# Substitutions in a nanobody designed against a CENP-V/GFA domain protein

The target is a CENP-V/GFA domain-containing protein from Sphingomonadales.

Target sequence: MTEAVRHASCRCGQVRMTCTGEPIRVSVCHCRECKARSGSAFAAQVRFPAGQVRINGEEKAKMWQYTGASGNTADFFFCGTCGSGVWYRARPYHDAYAIPLGNFEPGHGFVPDYSVYEERMEPWVSIAGDGIEHYD

Starting nanobody, numbered sequentially along the chain: QVQLVESGGGLVQAGGSLRLSCAASGIIFIDALTAWYRQDPGKQRALVARIGLKGKTKYDDSVKGRFTISRDNAKNTVHLQMNSLKPEDTAVYYCNAFHPYDDPDYWGQGTQVTVSS

Backbone model:
Amino acid sequence: MTEAVRHASCRCGQVRMTCTGEPIRVSVCHCRECKARSGSAFAAQVRFPAGQVRINGEEKAKMWQYTGASGNTADFFFCGTCGSGVWYRARPYHDAYAIPLGNFEPGHGFVPDYSVYEERMEPWVSIAGDGIEHYD
Amino acid sequence: QVQLVESGGGLVQAGGSLRLSCAASGIIFIDALTAWYRQDPGKQRALVARIGLKGKTKYDDSVKGRFTISRDNAKNTVHLQMNSLKPEDTAVYYCNAFHPYDDPDYWGQGTQVTVSS
């Protein structure tokens, strides 16, 4: 089996992530917090095992820690120069990185496995695909 | 403490069948997506099959028609029925589970499947 290689970066290119193989999962989230942190109508992220991710320019990233309503805490990393979110990790650190889907170079081939908080989805948005599960 | 415990692996001749089971505890199983992954020596874990909360399934192309994933919410188990086994199906198989609203993924310790020619 030939392993894929995908590249993601912040907008200015200083923080770069090289991901090998396949992700654990790809998700879409319509909750208020994900809209706020992404500045978008919804957030989409790709989760890779940490051993499949190589980061260049990590020292250029800044971190902001957030604890959600469920009590779960995550560390959100963003480029200190251009402001792009680059990854986040749940606390305590598990063996995974969550990377904004939009940071990946075109042609990555990712398709969401599921979409959550759809009761909060913008009325003009639709998440299409036969294999995608939809949750409110 | 979340625990995923795989069973049902072993040695089988080509053309045979195995049924893998994964028992979950410490997680609200009815709210979790569950999957089976495999890992070949020197390679990354790869998805074999996933089953979602609404029963949608996803299979790697190499196992379609031969493997069936299923879940038993009453017993907190996920199963992989492996039919028409081939030597290339030899790998360590891992159970995976996660709540779609939460960040952590959970993994079992793995069970060895060996298919002899």

All structures and changes in binding described here come from computation, not measurement.

## Step 1: L53F and D105S

The binder's Leu53, in CDR2, packs against target Tyr135 and makes backbone hydrogen bonds to Glu133 and Tyr135. Its Asp105, in CDR3, forms salt bridges with target Arg25 and Arg47.

Predicted binding is sharply reduced, and the starting design remains the baseline. No reliable pose emerges. The larger ring may crowd Tyr135, or serine may give up a needed charge pairing.

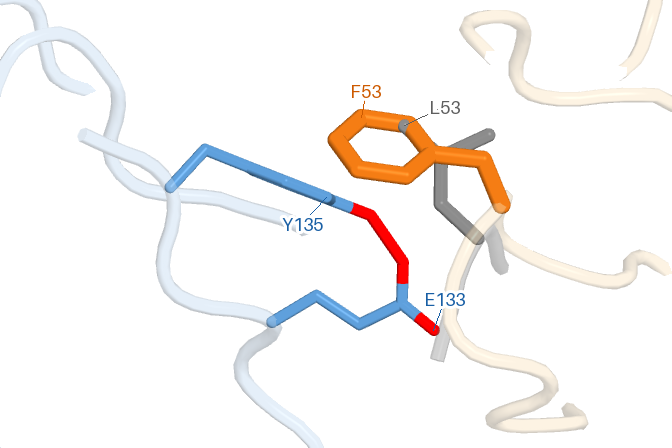
L53F beside target Glu133 and Tyr135, with the old side chain gray, the new one orange and target residues blue. Dashes in these pictures mark polar contacts in a single prediction; a bond that most other predictions lack is treated as absent in the text.

## Step 2: P100V

Pro100, in the binder's CDR3, rests against target Tyr114, Val116 and Tyr135.

The substitution improves predicted binding and becomes the baseline. Valine touches the same three residues, while binder Leu33 loses its contact with Tyr135. The contacts do not explain the gain, though a branched nonpolar side chain may fit this hydrophobic patch more closely.

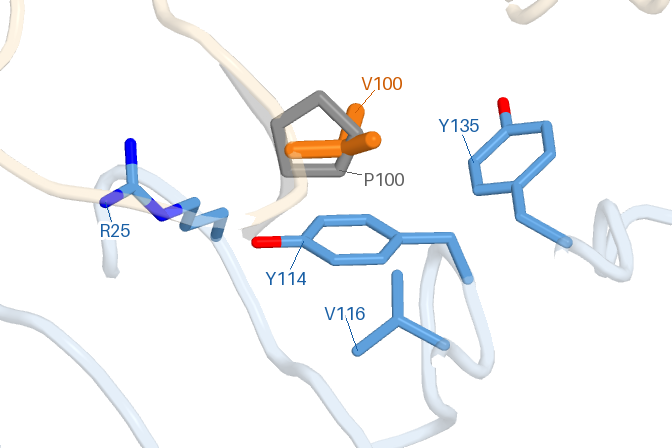
P100V with target Arg25, Tyr114, Val116 and Tyr135.

## Step 3: K54S and F98Y

Binder Lys54, in CDR2, lies against target Glu133 and Tyr135 and hydrogen-bonds to Glu133 and the His134 backbone. Phe98, in CDR3, packs against target Arg25 and Tyr114.

The pair greatly reduces predicted binding and is discarded. The model cannot place the binder with confidence. Serine probably loses lysine's long packing surface, but the added hydroxyl at 98 could also be responsible.

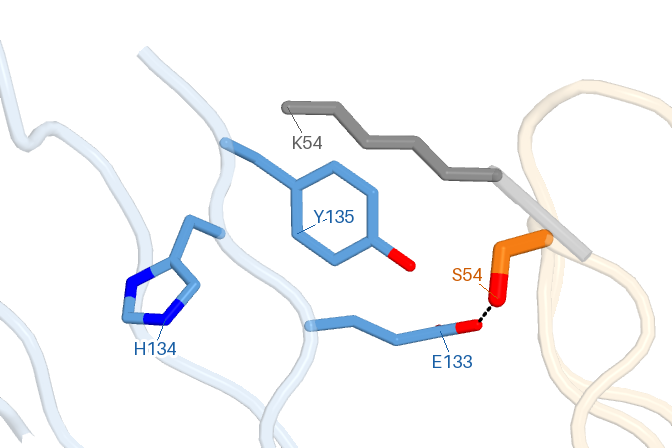
K54S near target Glu133, His134 and Tyr135.

## Step 4: L53I and K56T

Binder Leu53 sits against target Tyr135, with backbone bonds to it and Glu133. Nearby Lys56 touches target Ile132 and Glu133, and hydrogen-bonds to Glu133 and the Asp130 backbone.

Predicted binding is improved, and both substitutions join the baseline. Ile53 keeps the Tyr135 packing and the Glu133 bond. Thr56 gives up Asp130, touches Gly131 and adds a side-chain hydrogen bond to Glu133, while binder Asp105 gains contact with target Ile24. Both new residues are β-branched, which may steady CDR2 along the target strand, though their contributions cannot be separated.

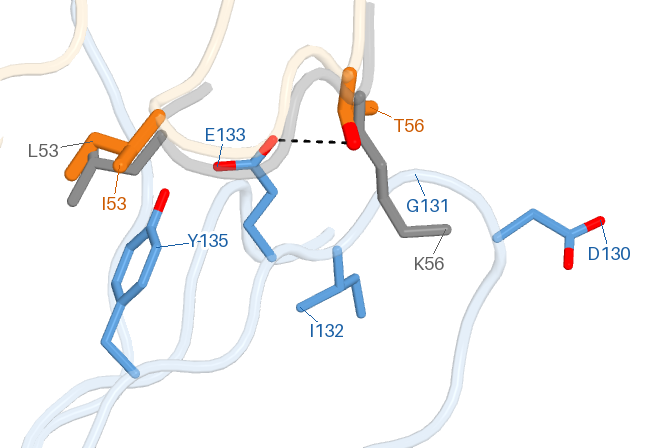
L53I and K56T with target Asp130, Gly131, Ile132, Glu133 and Tyr135.

## Step 5: F98L and V100T

The binder's Phe98 contacts target Arg25 and Tyr114, and its Val100 contacts Tyr114, Val116 and Tyr135.

Here predicted binding is heavily reduced, so the baseline stays. With no trustworthy pose, the cause is uncertain: leucine removes an aromatic face, while threonine puts a hydroxyl into a largely nonpolar patch.

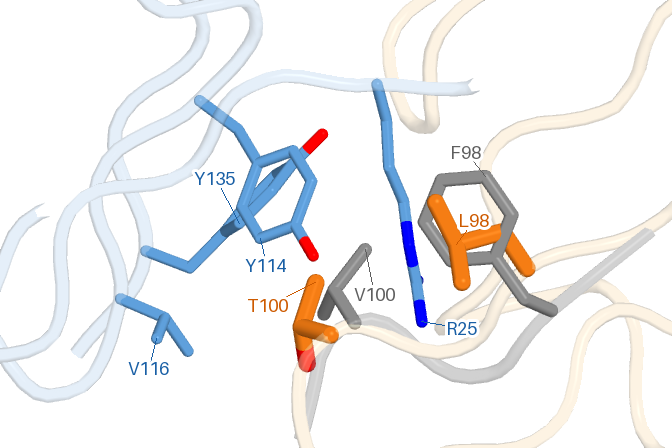
F98L and V100T overlaid on the baseline pose, with target Arg25, Tyr114, Val116 and Tyr135.

## Step 6: R50Y and T56E

Arg50, in the binder's CDR2, hydrogen-bonds to the backbone of target Ile24 and forms a salt bridge with Asp113. Binder Thr56 touches target Gly131 and bonds to Glu133.

The variant is dropped, with predicted binding much reduced and no dependable placement. Tyrosine cannot replace the salt bridge, and glutamate would bring a negative charge next to Glu133. Either could account for the loss.

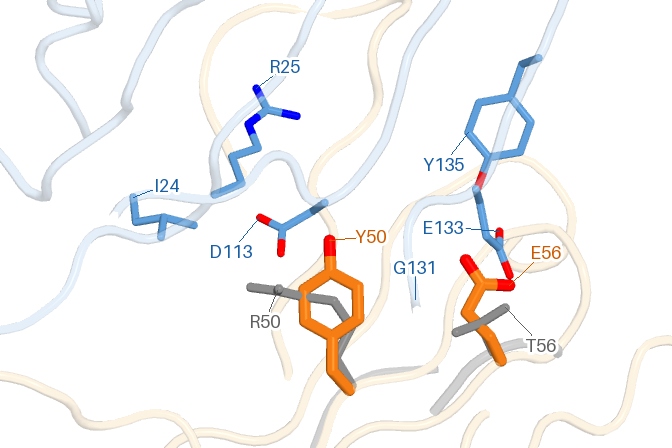
R50Y and T56E overlaid on the baseline pose, with target Ile24, Arg25, Asp113, Gly131, Glu133 and Tyr135.

## Step 7: V100S and D102E

Binder Val100 covers target Tyr114, Val116 and Tyr135. Asp102, also in CDR3, bonds to target Arg25 through its own backbone.

Together these substitutions strongly reduce predicted binding, and neither is kept. The pose is uncertain. Serine is the likelier cause, since it removes nonpolar surface, whereas glutamate preserves the charge and could make the same backbone bond.

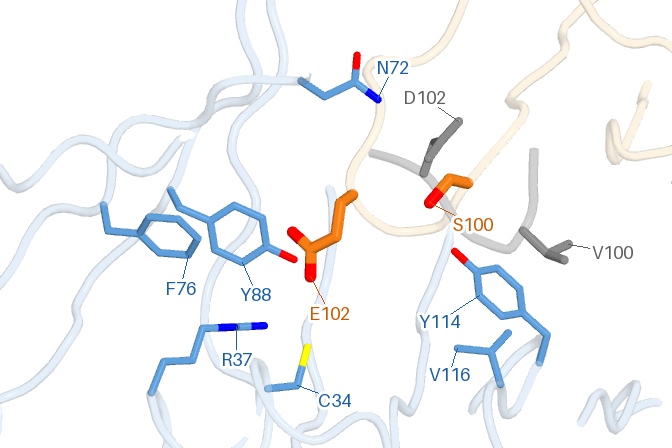
V100S and D102E with target Cys34, Arg37, Asn72, Phe76, Tyr88, Tyr114 and Val116.

## Step 8: F98Y and V100I

Binder Phe98 lies against target Arg25 and Tyr114, beside Val100 on the hydrophobic patch.

Predicted binding is reduced, and the baseline holds. Ile100 retains valine's three partners. Tyr98 keeps Arg25 and hydrogen-bonds to target Arg47, but leaves Tyr114. Elsewhere in the binder, Asp102 loses its Arg25 bond, Asp103 its Arg47 salt bridge and Asp105 its Ile24 contact. Extra bulk at either position may shift CDR3, costing more than the new bond returns.

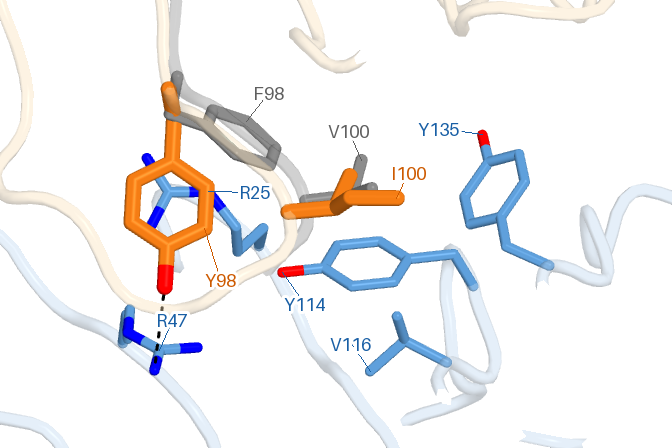
F98Y and V100I with target Arg25, Arg47, Tyr114, Val116 and Tyr135.

## Step 9: R50M

Binder Arg50 links two parts of the target, the Ile24 backbone and the Asp113 carboxylate.

Methionine reduces predicted binding and is not adopted. It only grazes those two residues. Binder Lys58 picks up a salt bridge to Asp113, but Asp102 loses its Arg25 bond and Asp105 its Ile24 contact. Arginine's charged, hydrogen-bonding tip appears to matter here, and a neighboring lysine does not make up for it.

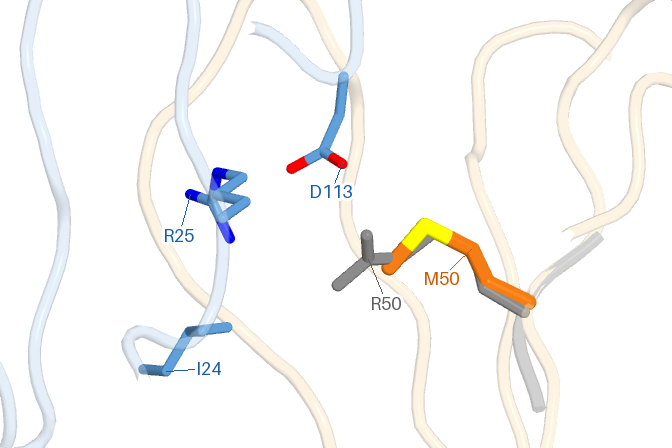
R50M with target Ile24, Arg25 and Asp113.

## Step 10: V100S

The binder's Val100, nestled against target Tyr114, Val116 and Tyr135, is the only residue changed.

A large reduction in predicted binding follows, and valine stays. No credible pose is found. Serine alone could therefore account for step 7, probably because it is too small and polar for this patch.

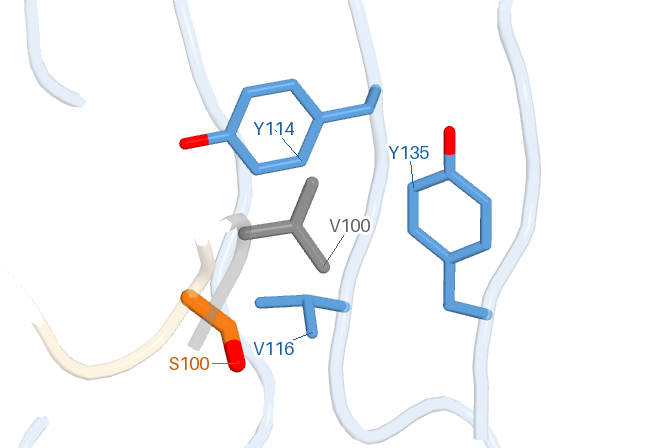
V100S overlaid on the baseline pose, with target Tyr114, Val116 and Tyr135.

## Step 11: F98M and D103L

Binder Phe98 packs against target Arg25 and Tyr114. Asp103, in CDR3, makes a backbone bond to Arg25 and a salt bridge with target Arg47, and both touches and hydrogen-bonds to target Tyr88.

Predicted binding is severely reduced, leaving the baseline in place. The complex is not modelled with confidence. Leucine cannot pair with Arg47 and methionine lacks the flat ring, so both are plausible causes.

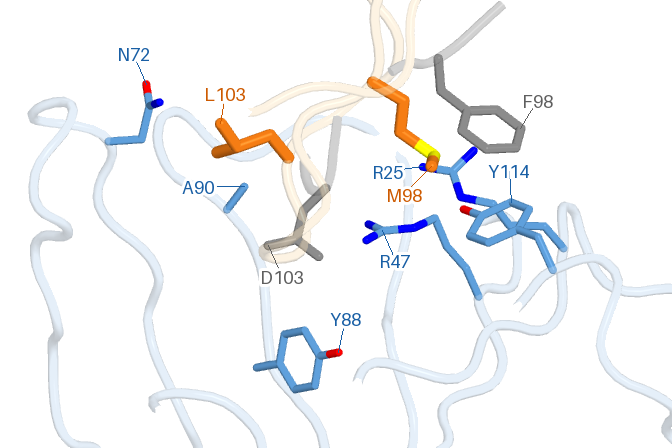
F98M and D103L with target Arg25, Arg47, Asn72, Tyr88, Ala90 and Tyr114.

## Step 12: K58E and D102M

Binder Lys58, in CDR2, only brushes target Asp113, and binder Asp102 makes its backbone bond to target Arg25.

This pair is set aside because it greatly reduces predicted binding, with no reliable pose. The sparse original contacts explain little, but charge may matter: Glu58 could repel Asp113, and Met102 removes an acid from a loop facing two target arginines.

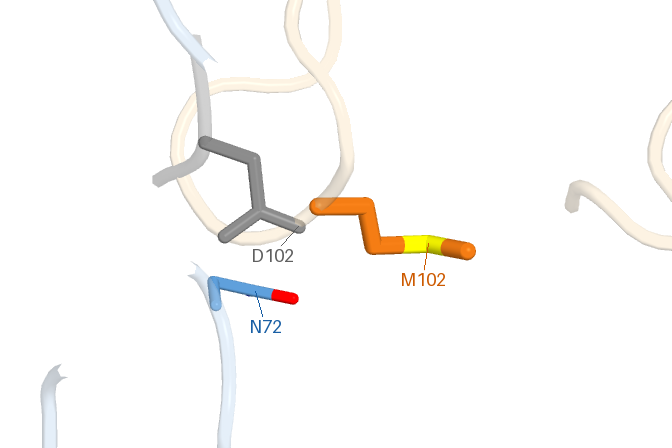
D102M overlaid on the baseline pose, near target Asn72.

## Step 13: V100P and P104V

Binder Val100 occupies the target's Tyr114, Val116 and Tyr135 patch, and Pro104, later in CDR3, touches target Ala90.

Predicted binding is reduced by a wide margin, and both substitutions are discarded. Pro100 contacts the same patch, but Val104 merely skims target Asn72. Binder Tyr101 gains packing on target Asp136, while Tyr37 loses its bond to target Ile24, and Asp102 and Asp103 lose theirs to Arg25. Undoing step 2 probably contributes, and Pro104 may also help shape the loop.

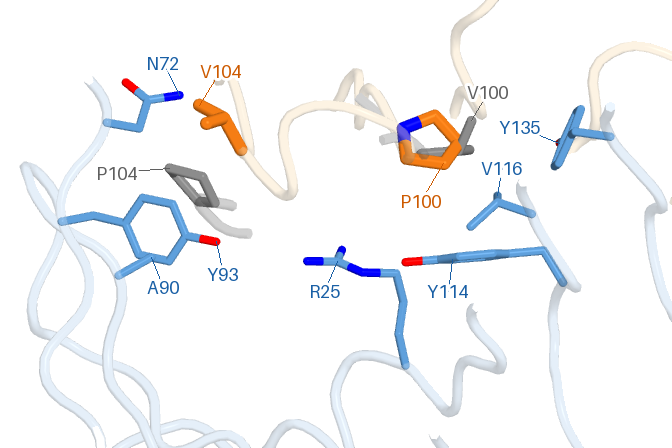
V100P and P104V with target Arg25, Asn72, Ala90, Tyr93, Tyr114, Val116 and Tyr135.

## Step 14: L33I and D102E

Leu33, in the binder's CDR1, now rests on target Tyr114. Binder Asp102 meets target Arg25 through its backbone.

The combination improves predicted binding and becomes the baseline. Ile33 and Glu102 keep those same contacts, and binder Tyr101 gains packing on target Asp136. A subtle improvement in fit is possible, but the contacts do not show which substitution helps.

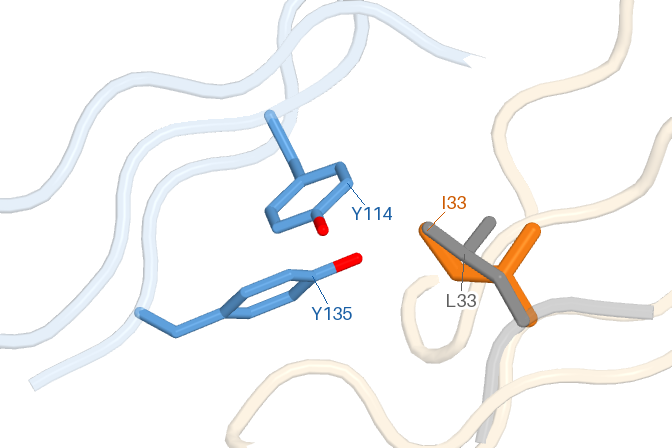
L33I with target Tyr114 and Tyr135.

## Step 15: K54S and F98Q

Binder Lys54 runs along target Glu133, His134 and Tyr135, while binder Phe98 lies against target Arg25 and Tyr114.

Predicted binding is steeply reduced, and the baseline stands. No convincing pose remains. Both substitutions probably sacrifice packing, but as in step 3, the effect of Ser54 cannot be separated from the change at 98.

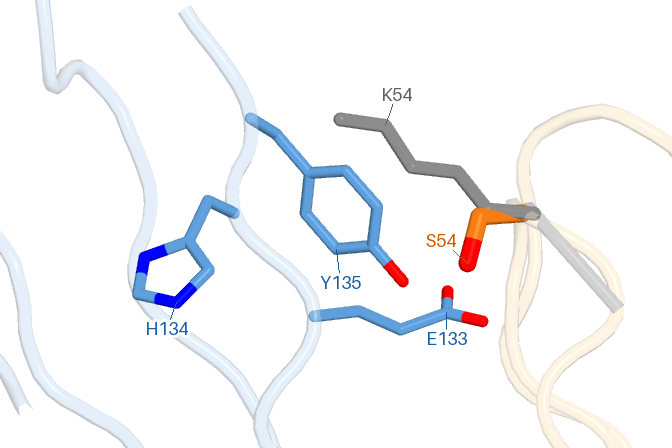
K54S overlaid on the baseline pose, with target Glu133, His134 and Tyr135.

## The resulting design and what the target wants

The best design comes from step 14 and carries L33I, L53I, K56T, P100V and D102E. Its predicted binding is greatly improved over the start, and its interface is modelled with confidence.

Final sequence: QVQLVESGGGLVQAGGSLRLSCAASGIIFIDAITAWYRQDPGKQRALVARIGIKGTTKYDDSVKGRFTISRDNAKNTVHLQMNSLKPEDTAVYYCNAFHVYEDPDYWGQGTQVTVSS

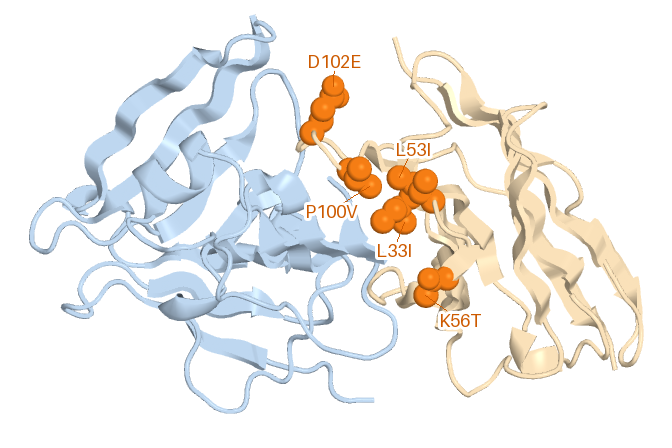
The final complex, with the target pale blue, the binder pale orange and the side chains that differ from the start as orange spheres.

The predictions favor a compact nonpolar residue at binder position 100, against target Tyr114, Val116 and Tyr135. Valine outperforms proline, serine is very costly, and threonine and isoleucine appear only in unsuccessful pairs. Ile33 and Tyr101 extend the binder's cover of this region. Phe98 is worth keeping against target Arg25 and Tyr114: every variant replacing it fares worse, although each carries a second substitution.

In CDR2, the predictions favor backbone hydrogen bonds from binder positions 53 to 56 to target Glu133, with Ile53 and Lys54 packing on Tyr135 and Thr56 adding a side-chain bond. Binder Arg50 should keep its links to target Ile24 and Asp113, with framework Tyr37 also bonding to the Ile24 backbone.

Facing target Arg25 and Arg47, the favored CDR3 is acidic, with Glu102, the salt-bridging Asp103 and Asp105, and Pro104 between those two. On evidence from paired substitutions only, the predictions argue against removing these acids, adding acids at binder positions 56 or 58, shortening Lys54 or placing a large ring at 53.